Recognition of a bacterial PqqD family protein by a nanobody

This site on a bacterial PqqD family protein poses a problem of mixed chemistry. Its helices place nonpolar side chains beside charged ones, while an N-terminal loop offers aromatic rings and backbone groups. A binder has to cover the nonpolar surface while compensating any polar group it deprives of water.

Target sequence: MNSRYYVPMNDNSVIVRADGWLTAWIDNDLMMMHAESNFYLNLSGSGGRIWELLEHPCTVPDLCNALASEFDIQPETVRPEVLAFLDQLFLRKAIDVDPPILA

Starting nanobody sequence: QVQLQESGGGLVQPGGSLRLSCAASGRISSINVMSWFRQAPGKEREFVATAGSSGLFTFYADSVQGRFTVSRDNAKNTVYLQMNSLKPEDTAVYYCAIYDYGSSGEYSIYWGQGTQVTVSS

In silico complex, binder last:
């Protein structure tokens, strides 16, 4: 069964951390807890690195370029993995996506 | 077309282990994201785990964190799910999925046929 979906973000979208998440590194994992909802999220390795990069707002290409440089991989190769990861964060309300400013 | 074949399901006692496999074949331009989902009777299909081809990204649903491990063999286009400390709540049909992301933020999901995992109480 094949389905076509739209991810809520594209290369022009600005990705930001959502409010209310407390974080701590435990070994190689970034442990996240949302204080008001009591949801937990554990980000291993590079997932935690994306969270660190989102200390400041980033676009999808910004994240891909940073990871590509850090891990010596092409941005276009990592892009699908980054999008899949951001989708999981978005579904758990860990990030927000700022749309273009409308006139 | 992409073909996905899951295997490794079965009946196991609580606390036991199983290892699932999913091999992808067919005309595939790139398989960068392979995921596992599961669906228990009467419930919606839920995310379990994802493995990226680069080895940089793995992540898990909260309910399986620490008990399940996803891995892949890129040479074989195969993703694995090692399931330890199984609970009756893990009983479900487990599905392999491939995400095919487009340049405009769209994507498609290709599903396997599923493999039954039953954890008897």
């Amino acid at each position: 069964m094949n389905s076509r979906y739209y991810v809520p973000m594209n290369d022009n979208s600005v990705i930001v951390r959502a409010d209310g998440w407390l974080t701590a590194w435990i070994d190689n994992d970034l442990m996240m807890m949302h204080a008001e909802s009591n949801f937990y999220l554990n980000l291993s390795g590079s997932g935690g690195r994306i969270w660190e990069l989102l200390e400041h707002p980033c676009t999808v290409p910004d994240l891909c370029n940073a990871l590509a440089s850090e891990f010596d991989i092409q941005p276009e190769t990592v892009r699908p993995e980054v999008l899949a990861f951001l989708d999981q964060l978005f579904l758990r309300k860990a990030i927000d996506v700022d749309p273009p400013i409308l006139a | 077309q992409v073909q996905l074949q899951e295997s490794g399901g079965g009946l196991v006692q609580p606390g036991g282990s199983l290892r699932l496999s999913c091999a992808a074949s067919g005309r595939i331009s790139s398989i960068n994201v392979m995921s596992w989902f599961r669906q228990a009777p009467g419930k919606e299909r839920e995310f379990v785990a994802t493995a990226g081809s680069s080895g940089l990204f793995t992540f898990y649903a909260d309910s399986v964190q620490g008990r399940f491990t996803v891995s892949r063999d890129n040479a074989k286009n195969t993703v694995y799910l090692q399931m330890n400390s199984l609970k009756p709540e893990d009983t479900a049909v487990y599905y392999c999925a491939i995400y095919d992301y487009g340049s405009s933020g769209e994507y498609s999901i290709y599903w396997g046929q599923g493999t039954q995992v039953t954890v008897s109480s």

All structures here were computed rather than measured, so every effect on binding should be read as a prediction. Numbering is sequential along each chain and follows no antibody scheme. Each round mutated the nanobody's parent sequence, the best design up to that point, and was compared with it.

1. With L56F and Y101T, predicted affinity decreased. In CDR2, Leu56 had packed against target Phe71 and made a backbone hydrogen bond to Ser46. Phenylalanine also reached target Leu67, Ile73 and Val78, and its backbone bonded to Glu81 instead. In CDR3, Tyr101 had covered target Val7, Pro80, Leu83 and Ala84, whereas threonine only grazed Pro80. Neither mutation could be blamed alone, and neither was kept.

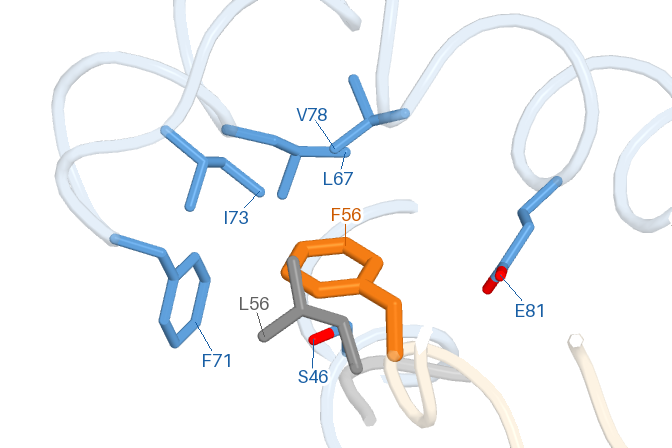
L56F, with the old side chain gray, the new one orange, and target residues including Leu67, Phe71 and Val78 blue. Dashes in these pictures mark polar contacts in a single prediction; a bond that most other predictions lack is treated as absent in the text.

2. I31S and S53R gave what was expected to be a stronger binder, which became the parent sequence. In CDR1, Ile31 had lacked a steady contact, and serine lightly touched target Glu76 and Pro80. Arg53 kept the backbone hydrogen bond to target Glu81 but lost the one from serine's side chain. Nearby, binder Phe57 gained packing against target Phe71. These small shifts did not clearly explain the gain.

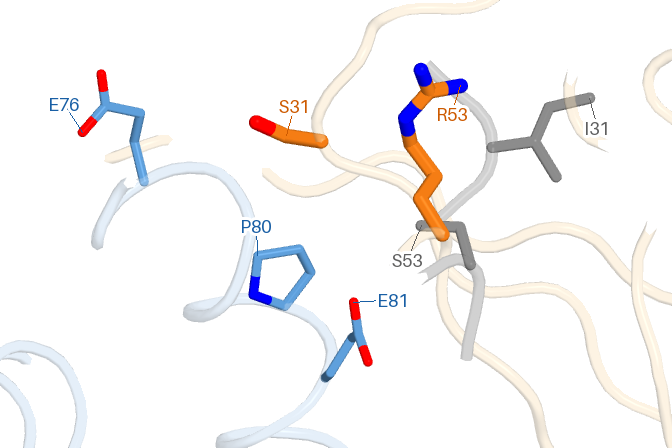
S53R and I31S with target Glu76, Pro80 and Glu81.

3. V33D and S103A lowered predicted affinity sharply and were discarded. Binder Val33 had rested against target Pro80, Glu81 and Ala84, but aspartate only brushed Ala84. Position 103 made little contact before or after. A likely cost was the exchange of nonpolar packing for a negative charge near target Glu81.

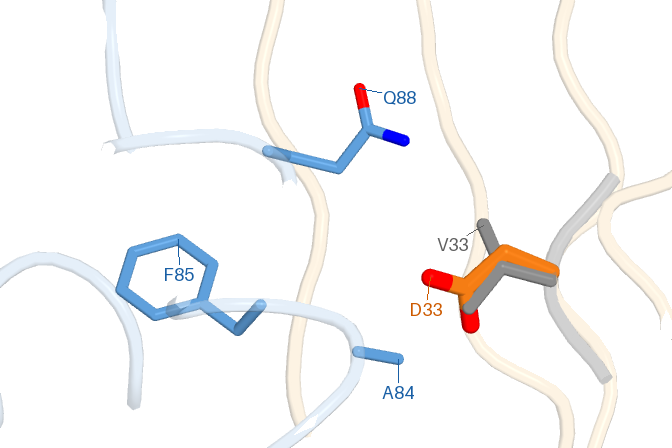
V33D with target Ala84, Phe85 and Gln88, the old binder laid onto the new pose.

4. The variant carrying F59Y and I109A was expected to be a much weaker binder and was set aside. Binder Phe59 had contacted target Leu43, Phe85, Gln88 and Arg92. Tyrosine retained only Phe85, perhaps because its hydroxyl fitted poorly. In CDR3, Ala109 lost isoleucine's packing against target Tyr5 and its backbone hydrogen bond to Ser3.

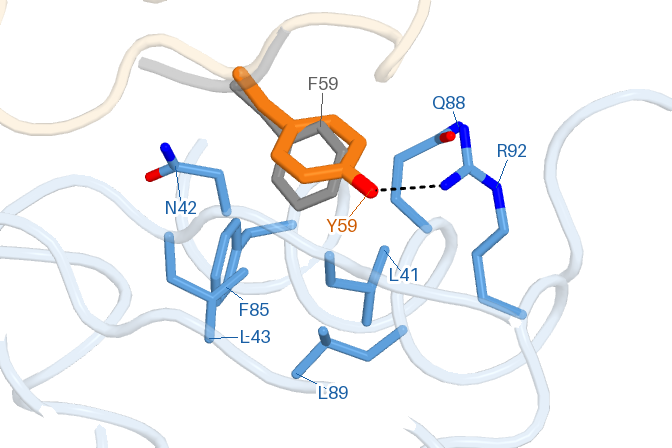
F59Y with target Leu43, Phe85, Gln88 and Arg92.

5. After F59W and G105S, predicted affinity decreased, and the parent sequence stood. Trp59 kept target Phe85 and Gln88 but exchanged Leu43 and Arg92 for Ala84, again suggesting that a larger ring sat differently. Ser105 lost the backbone hydrogen bond that glycine had made with target Val7.

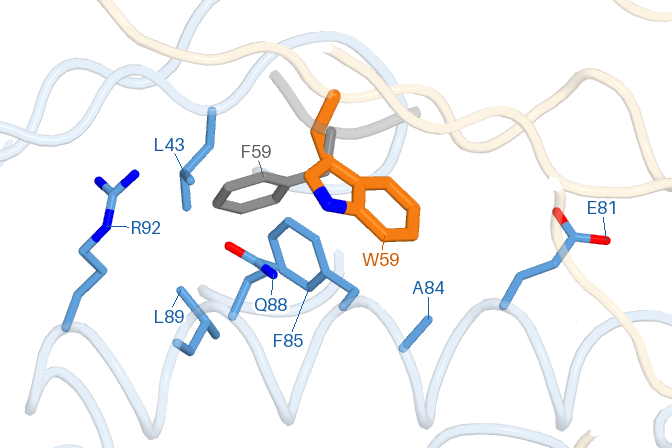
F59W with target Leu43, Ala84, Phe85, Gln88 and Arg92.

6. R53N and T58L brought a large decrease in predicted affinity and were dropped. Asn53 preserved the backbone hydrogen bond to target Glu81, and Leu58, like threonine, only skimmed target Ser44 and Phe85. Binder Phe57 lost contact with target Phe71, but the size of the decrease remained unexplained.

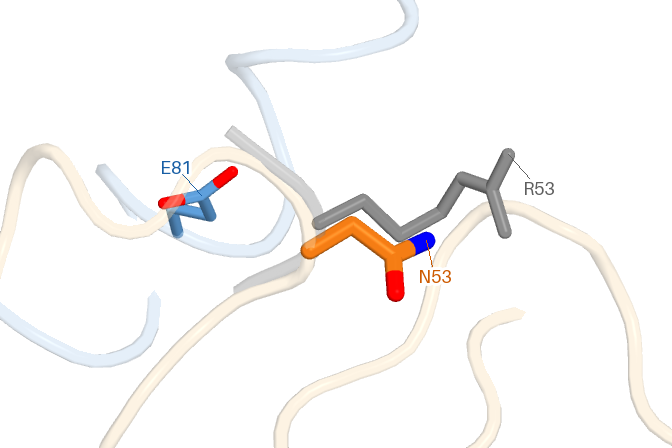
R53N with target Glu81.

7. With Y101N and Y107R, predicted affinity increased, and both entered the parent sequence. Asn101 kept tyrosine's contact with target Pro80 while releasing Val7 and Leu83. Binder Tyr107 had lain along target Tyr5, Tyr6 and Val7. Arginine hydrogen-bonded to Tyr6 and Val7, packed against target Leu83 and formed a salt bridge with Asp87. This link between the target's loop and helix plausibly outweighed losses elsewhere, including the salt bridge from binder Glu106 to target Arg4, although neither mutation was tested alone.

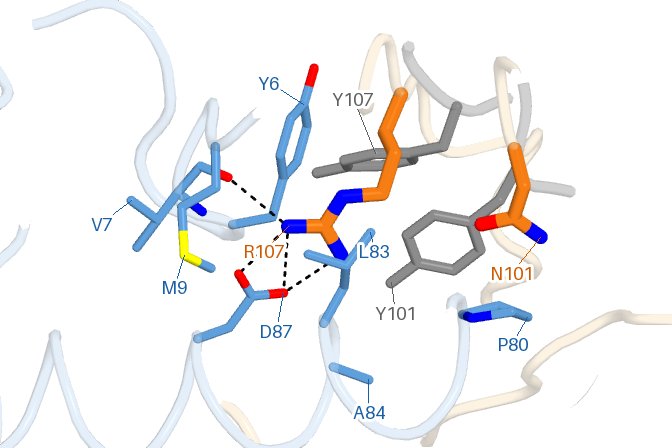
Y107R and Y101N with target Tyr6, Val7, Pro80, Leu83 and Asp87.

8. F57N and Y99L produced a variant expected to be a far weaker binder, and it was not kept. No reliable pose emerged, so only the former contacts could be interpreted. Binder Phe57 had occupied a largely nonpolar pocket including target Ile50, Leu67, Phe71 and Val78, probably a poor setting for asparagine's amide. Leu99 removed a ring that had rested against target Tyr6.

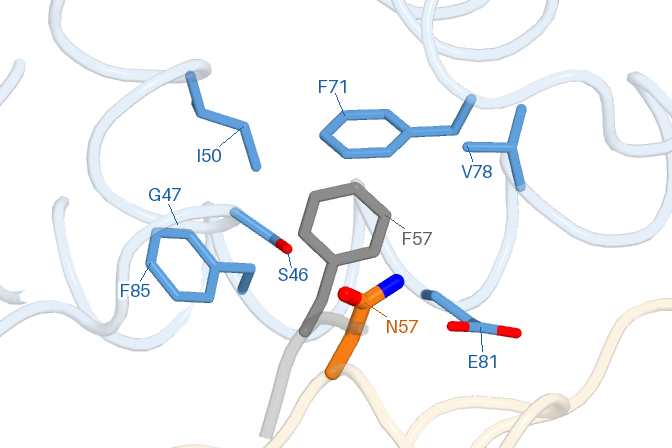
F57N laid onto the earlier design's pose, with target Ile50, Phe71 and Val78.

9. F57I and Y99F, at the same positions, increased predicted affinity and were carried forward. Ile57 kept target Ile50 and Glu81, traded the ring's other contacts for Val82 and Phe85, and added a backbone hydrogen bond to Glu81, as did binder Leu56. Phe99 packed against target Tyr5 as well as Tyr6. Together with the preceding round, this suggested that position 57 needed nonpolar bulk but not necessarily a ring.

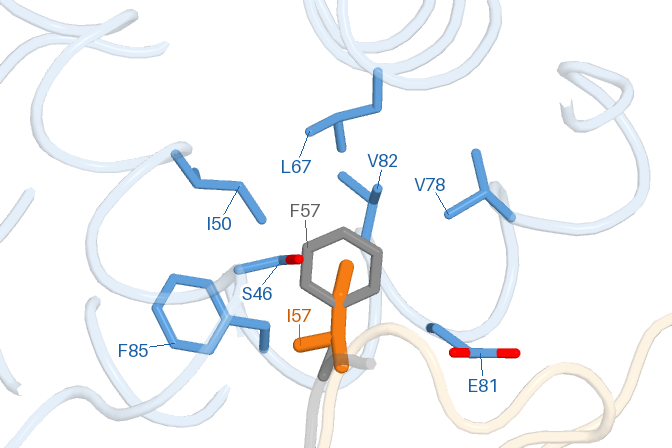
F57I with target Ile50, Glu81, Val82 and Phe85.

10. With N32S and G55F, predicted affinity fell steeply, leaving the parent sequence unchanged. The variant could not be placed with confidence. Binder Asn32 had only grazed target Pro80, and binder Gly55 had scarcely met target Glu81, so contacts explained little. Phenylalanine may have disturbed a CDR2 turn that relied on glycine's flexibility.

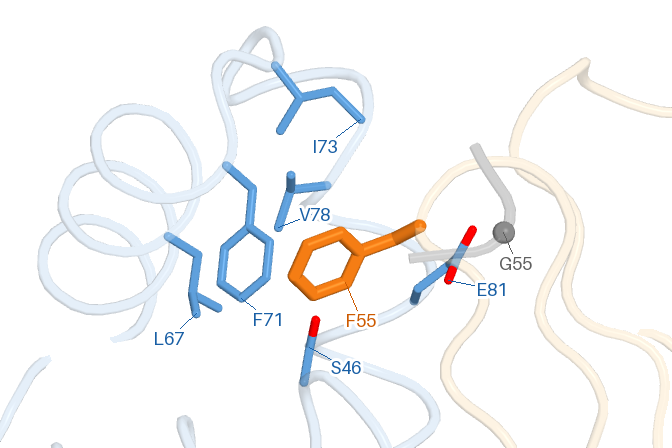
G55F with target Phe71, Ile73, Val78 and Glu81.

11. S54Y and I57K were expected to make a much weaker binder and were rejected. The binding geometry was uncertain. Binder Ser54 had hydrogen-bonded to target Glu81 through both backbone and side chain, an arrangement tyrosine was unlikely to reproduce. In the parent's pose, Lys57 would have brought a charge toward target Ile50, Val82 and Phe85.

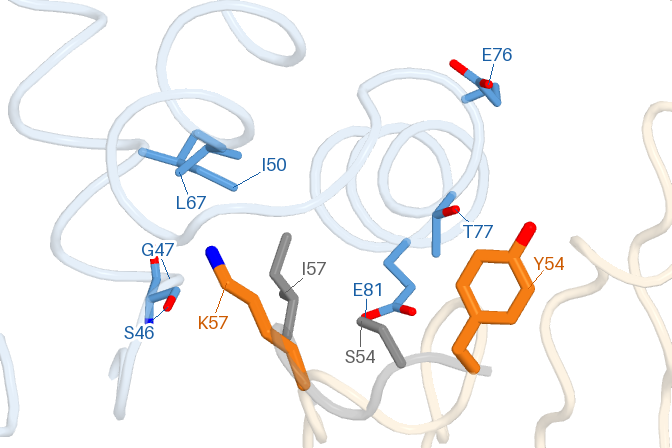
I57K and S54Y laid onto the earlier design's pose, with target Ile50, Leu67 and Glu81.

12. L56N and F59W greatly decreased predicted affinity and were not retained. Modelling gave no dependable complex. Asn56 put a polar amide where leucine had packed against target Ser46 and Phe71, and Trp59 again enlarged the ring that had fitted among target Leu43, Phe85, Gln88 and Arg92. Either could have contributed.

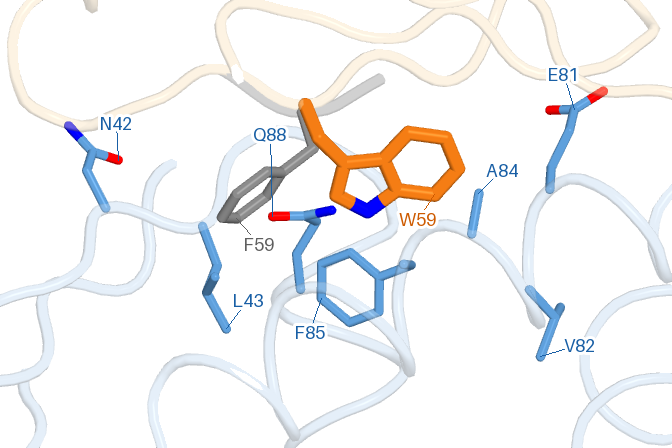
F59W laid onto the earlier design's pose, with target Leu43, Phe85 and Gln88.

13. For V33F and G52Y, predicted affinity was far below that of the parent sequence, which was kept. The new pose was unresolved. Binder Val33 had lain against target Pro80, Glu81 and Ala84, with binder Gly52 just touching Glu81. Aromatic rings at these positions may have crowded the helix.

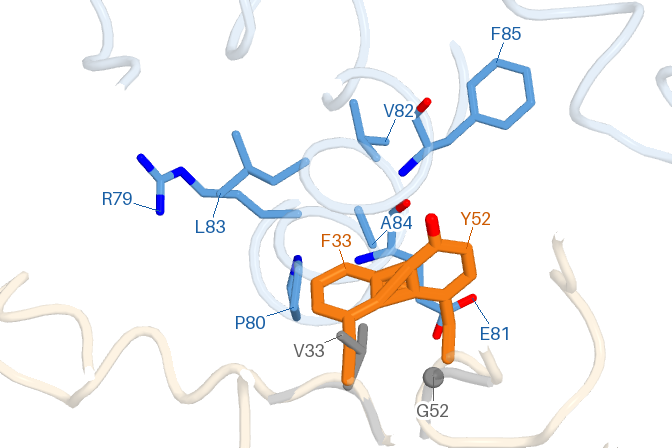
V33F and G52Y laid onto the earlier design's pose, with target Pro80, Glu81 and Ala84.

14. T50I and L56I left predicted affinity essentially unchanged and were not adopted. Binder Thr50 had hardly reached target Ala84, whereas isoleucine packed against Ala84 and Phe85. Ile56 preserved leucine's backbone hydrogen bonds and its contact with target Phe71, exchanging packing against Ser46 for Ile73 and Val78. Binder Asn101 lost target Pro80. Wider nonpolar contact thus brought no net predicted benefit.

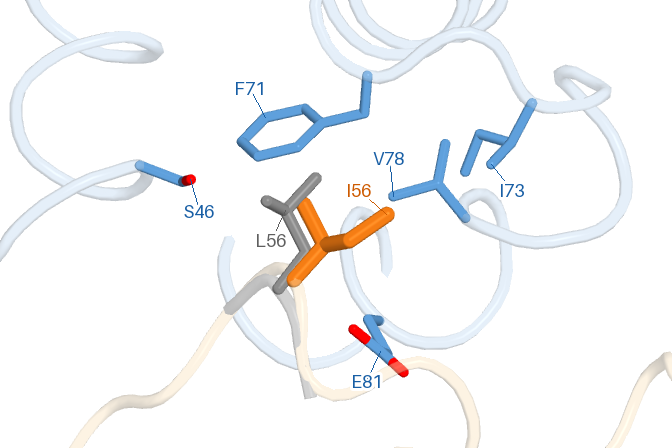
L56I with target Ser46, Phe71, Ile73, Val78 and Glu81.

15. G52N and the reversion N101Y gave a variant expected to be a much weaker binder, and both were discarded. No convincing pose was found. Asn52 added bulk where glycine had approached target Glu81. Binder Asn101 had by now packed against target Pro80 and Leu83. Since earlier parents had accommodated tyrosine there, suspicion fell more on position 52, though CDR3 had since changed.

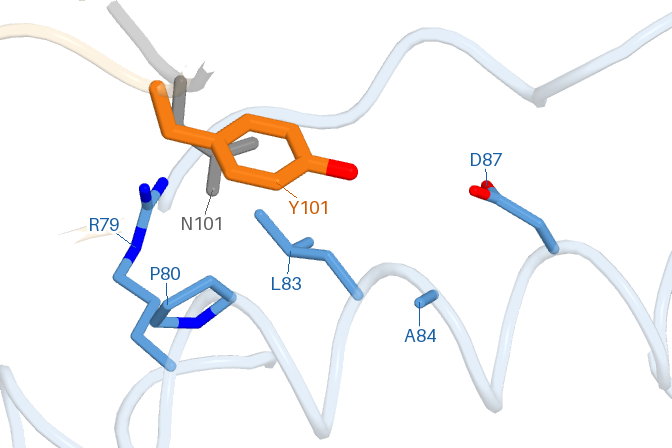
N101Y laid onto the earlier design's pose, with target Pro80, Leu83 and Asp87.

16. S31T and S108P cut predicted affinity heavily and were set aside. The modelled complex was unreliable, and the old contacts offered no explanation: binder Ser31 had only brushed target Pro80, and binder Ser108 had no steady partner. Proline may have constrained the CDR3 backbone unfavorably.

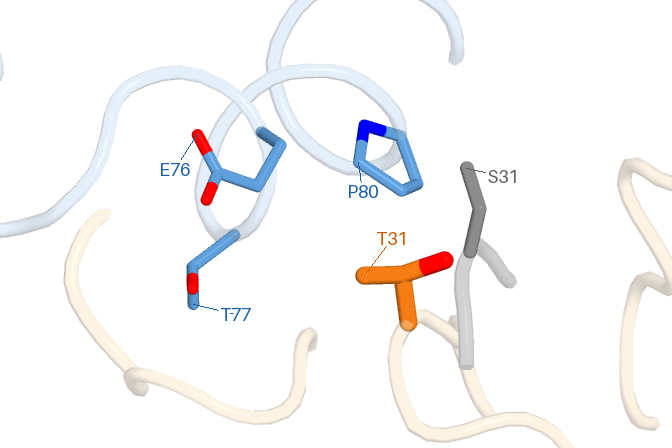
S31T with target Glu76, Thr77 and Pro80.

17. With S54R and I109F, the nanobody was expected to be a far weaker binder, so the parent sequence remained. Its placement was doubtful. Although opposite in charge to target Glu81, Arg54 removed the short hydroxyl side chain that had bonded to it. Phe109 may also have fitted poorly where isoleucine had met target Tyr5 and Tyr6.

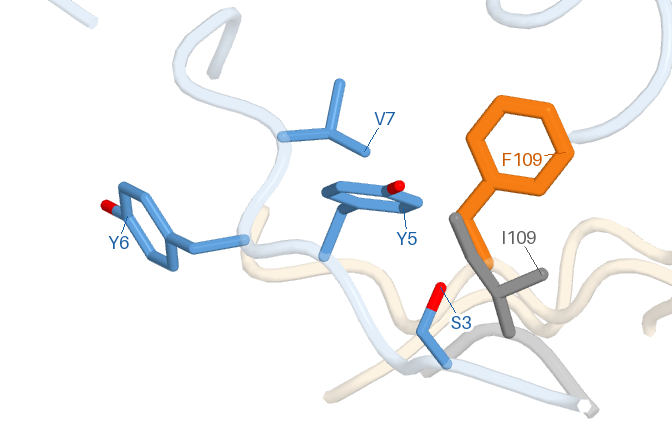
I109F with target Ser3, Tyr5, Tyr6 and Val7.

18. N32L and I57N decreased predicted affinity sharply and were dropped. New contacts could not be assigned reliably. Binder Asn32 had been marginal at target Pro80, whereas binder Ile57 had nestled against target Ile50, Val82 and Phe85. As in rounds 8 and 11, a polar residue in this pocket was a plausible cause.

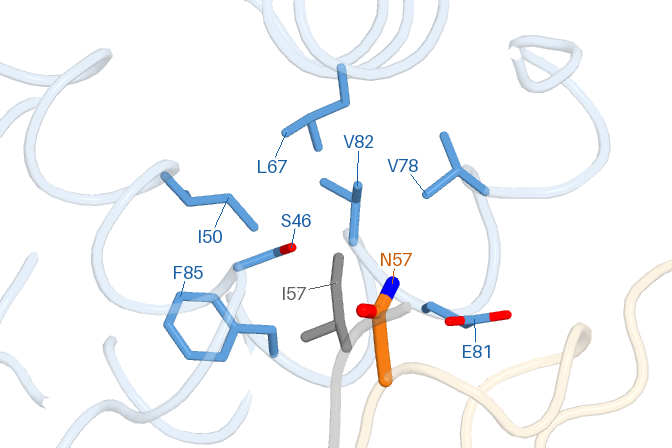
I57N laid onto the earlier design's pose, with target Ile50, Val82 and Phe85.

19. G52D and L56T led to a large loss of predicted affinity, and neither was kept. There was no trustworthy pose. Asp52 would have added bulk and like charge beside target Glu81, while Thr56 shortened the nonpolar side chain that had reached target Phe71.

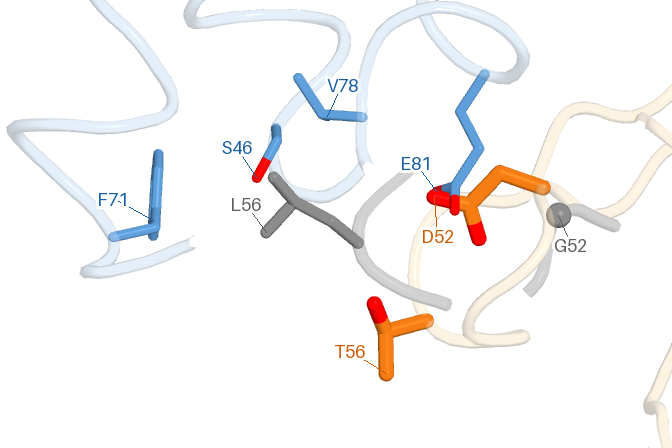
L56T and G52D laid onto the earlier design's pose, with target Ser46, Phe71, Val78 and Glu81.

The best design came from round 9 and carried I31S, S53R, F57I, Y99F, Y101N and Y107R. Its interface was modelled with confidence, and it was expected to be a much stronger binder than the starting nanobody.

Final sequence: QVQLQESGGGLVQPGGSLRLSCAASGRISSSNVMSWFRQAPGKEREFVATAGRSGLITFYADSVQGRFTVSRDNAKNTVYLQMNSLKPEDTAVYYCAIFDNGSSGERSIYWGQGTQVTVSS

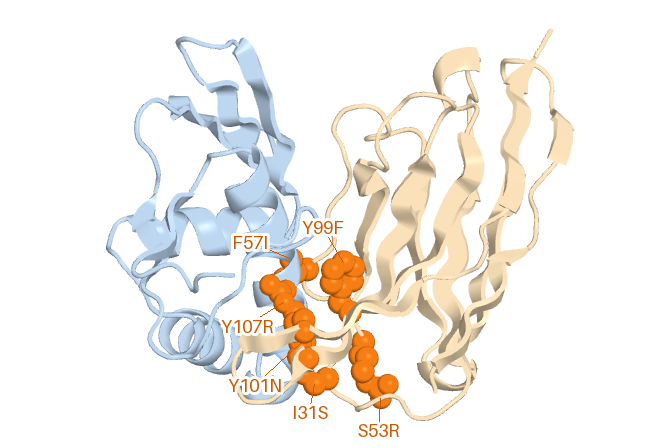
The final complex, with the target pale blue, the binder pale orange and side chains that differ from the start as orange spheres.

Because mutations came in pairs, the preferences of individual positions remain inferences. On the target's helical face, the predictions favored nonpolar binder residues: valine at 33, leucine or isoleucine at 56, isoleucine at 57 and phenylalanine at 59. Binder Ser54 and the CDR2 backbone supplied hydrogen bonds to target Glu81. At the N-terminal loop, the favored design set Phe99 and Ile109 against target Tyr5 and Tyr6, with framework Phe37, Arg45 and Trp111 also covering Tyr5. Binder Arg107, introduced with Asn101, linked that loop to target Asp87. The predictions disfavored variants with polar or charged residues at binder positions 33, 56 or 57, larger side chains at 33, 54 or 59, proline at 108, or replacements for Gly52, Gly55 or Ile109.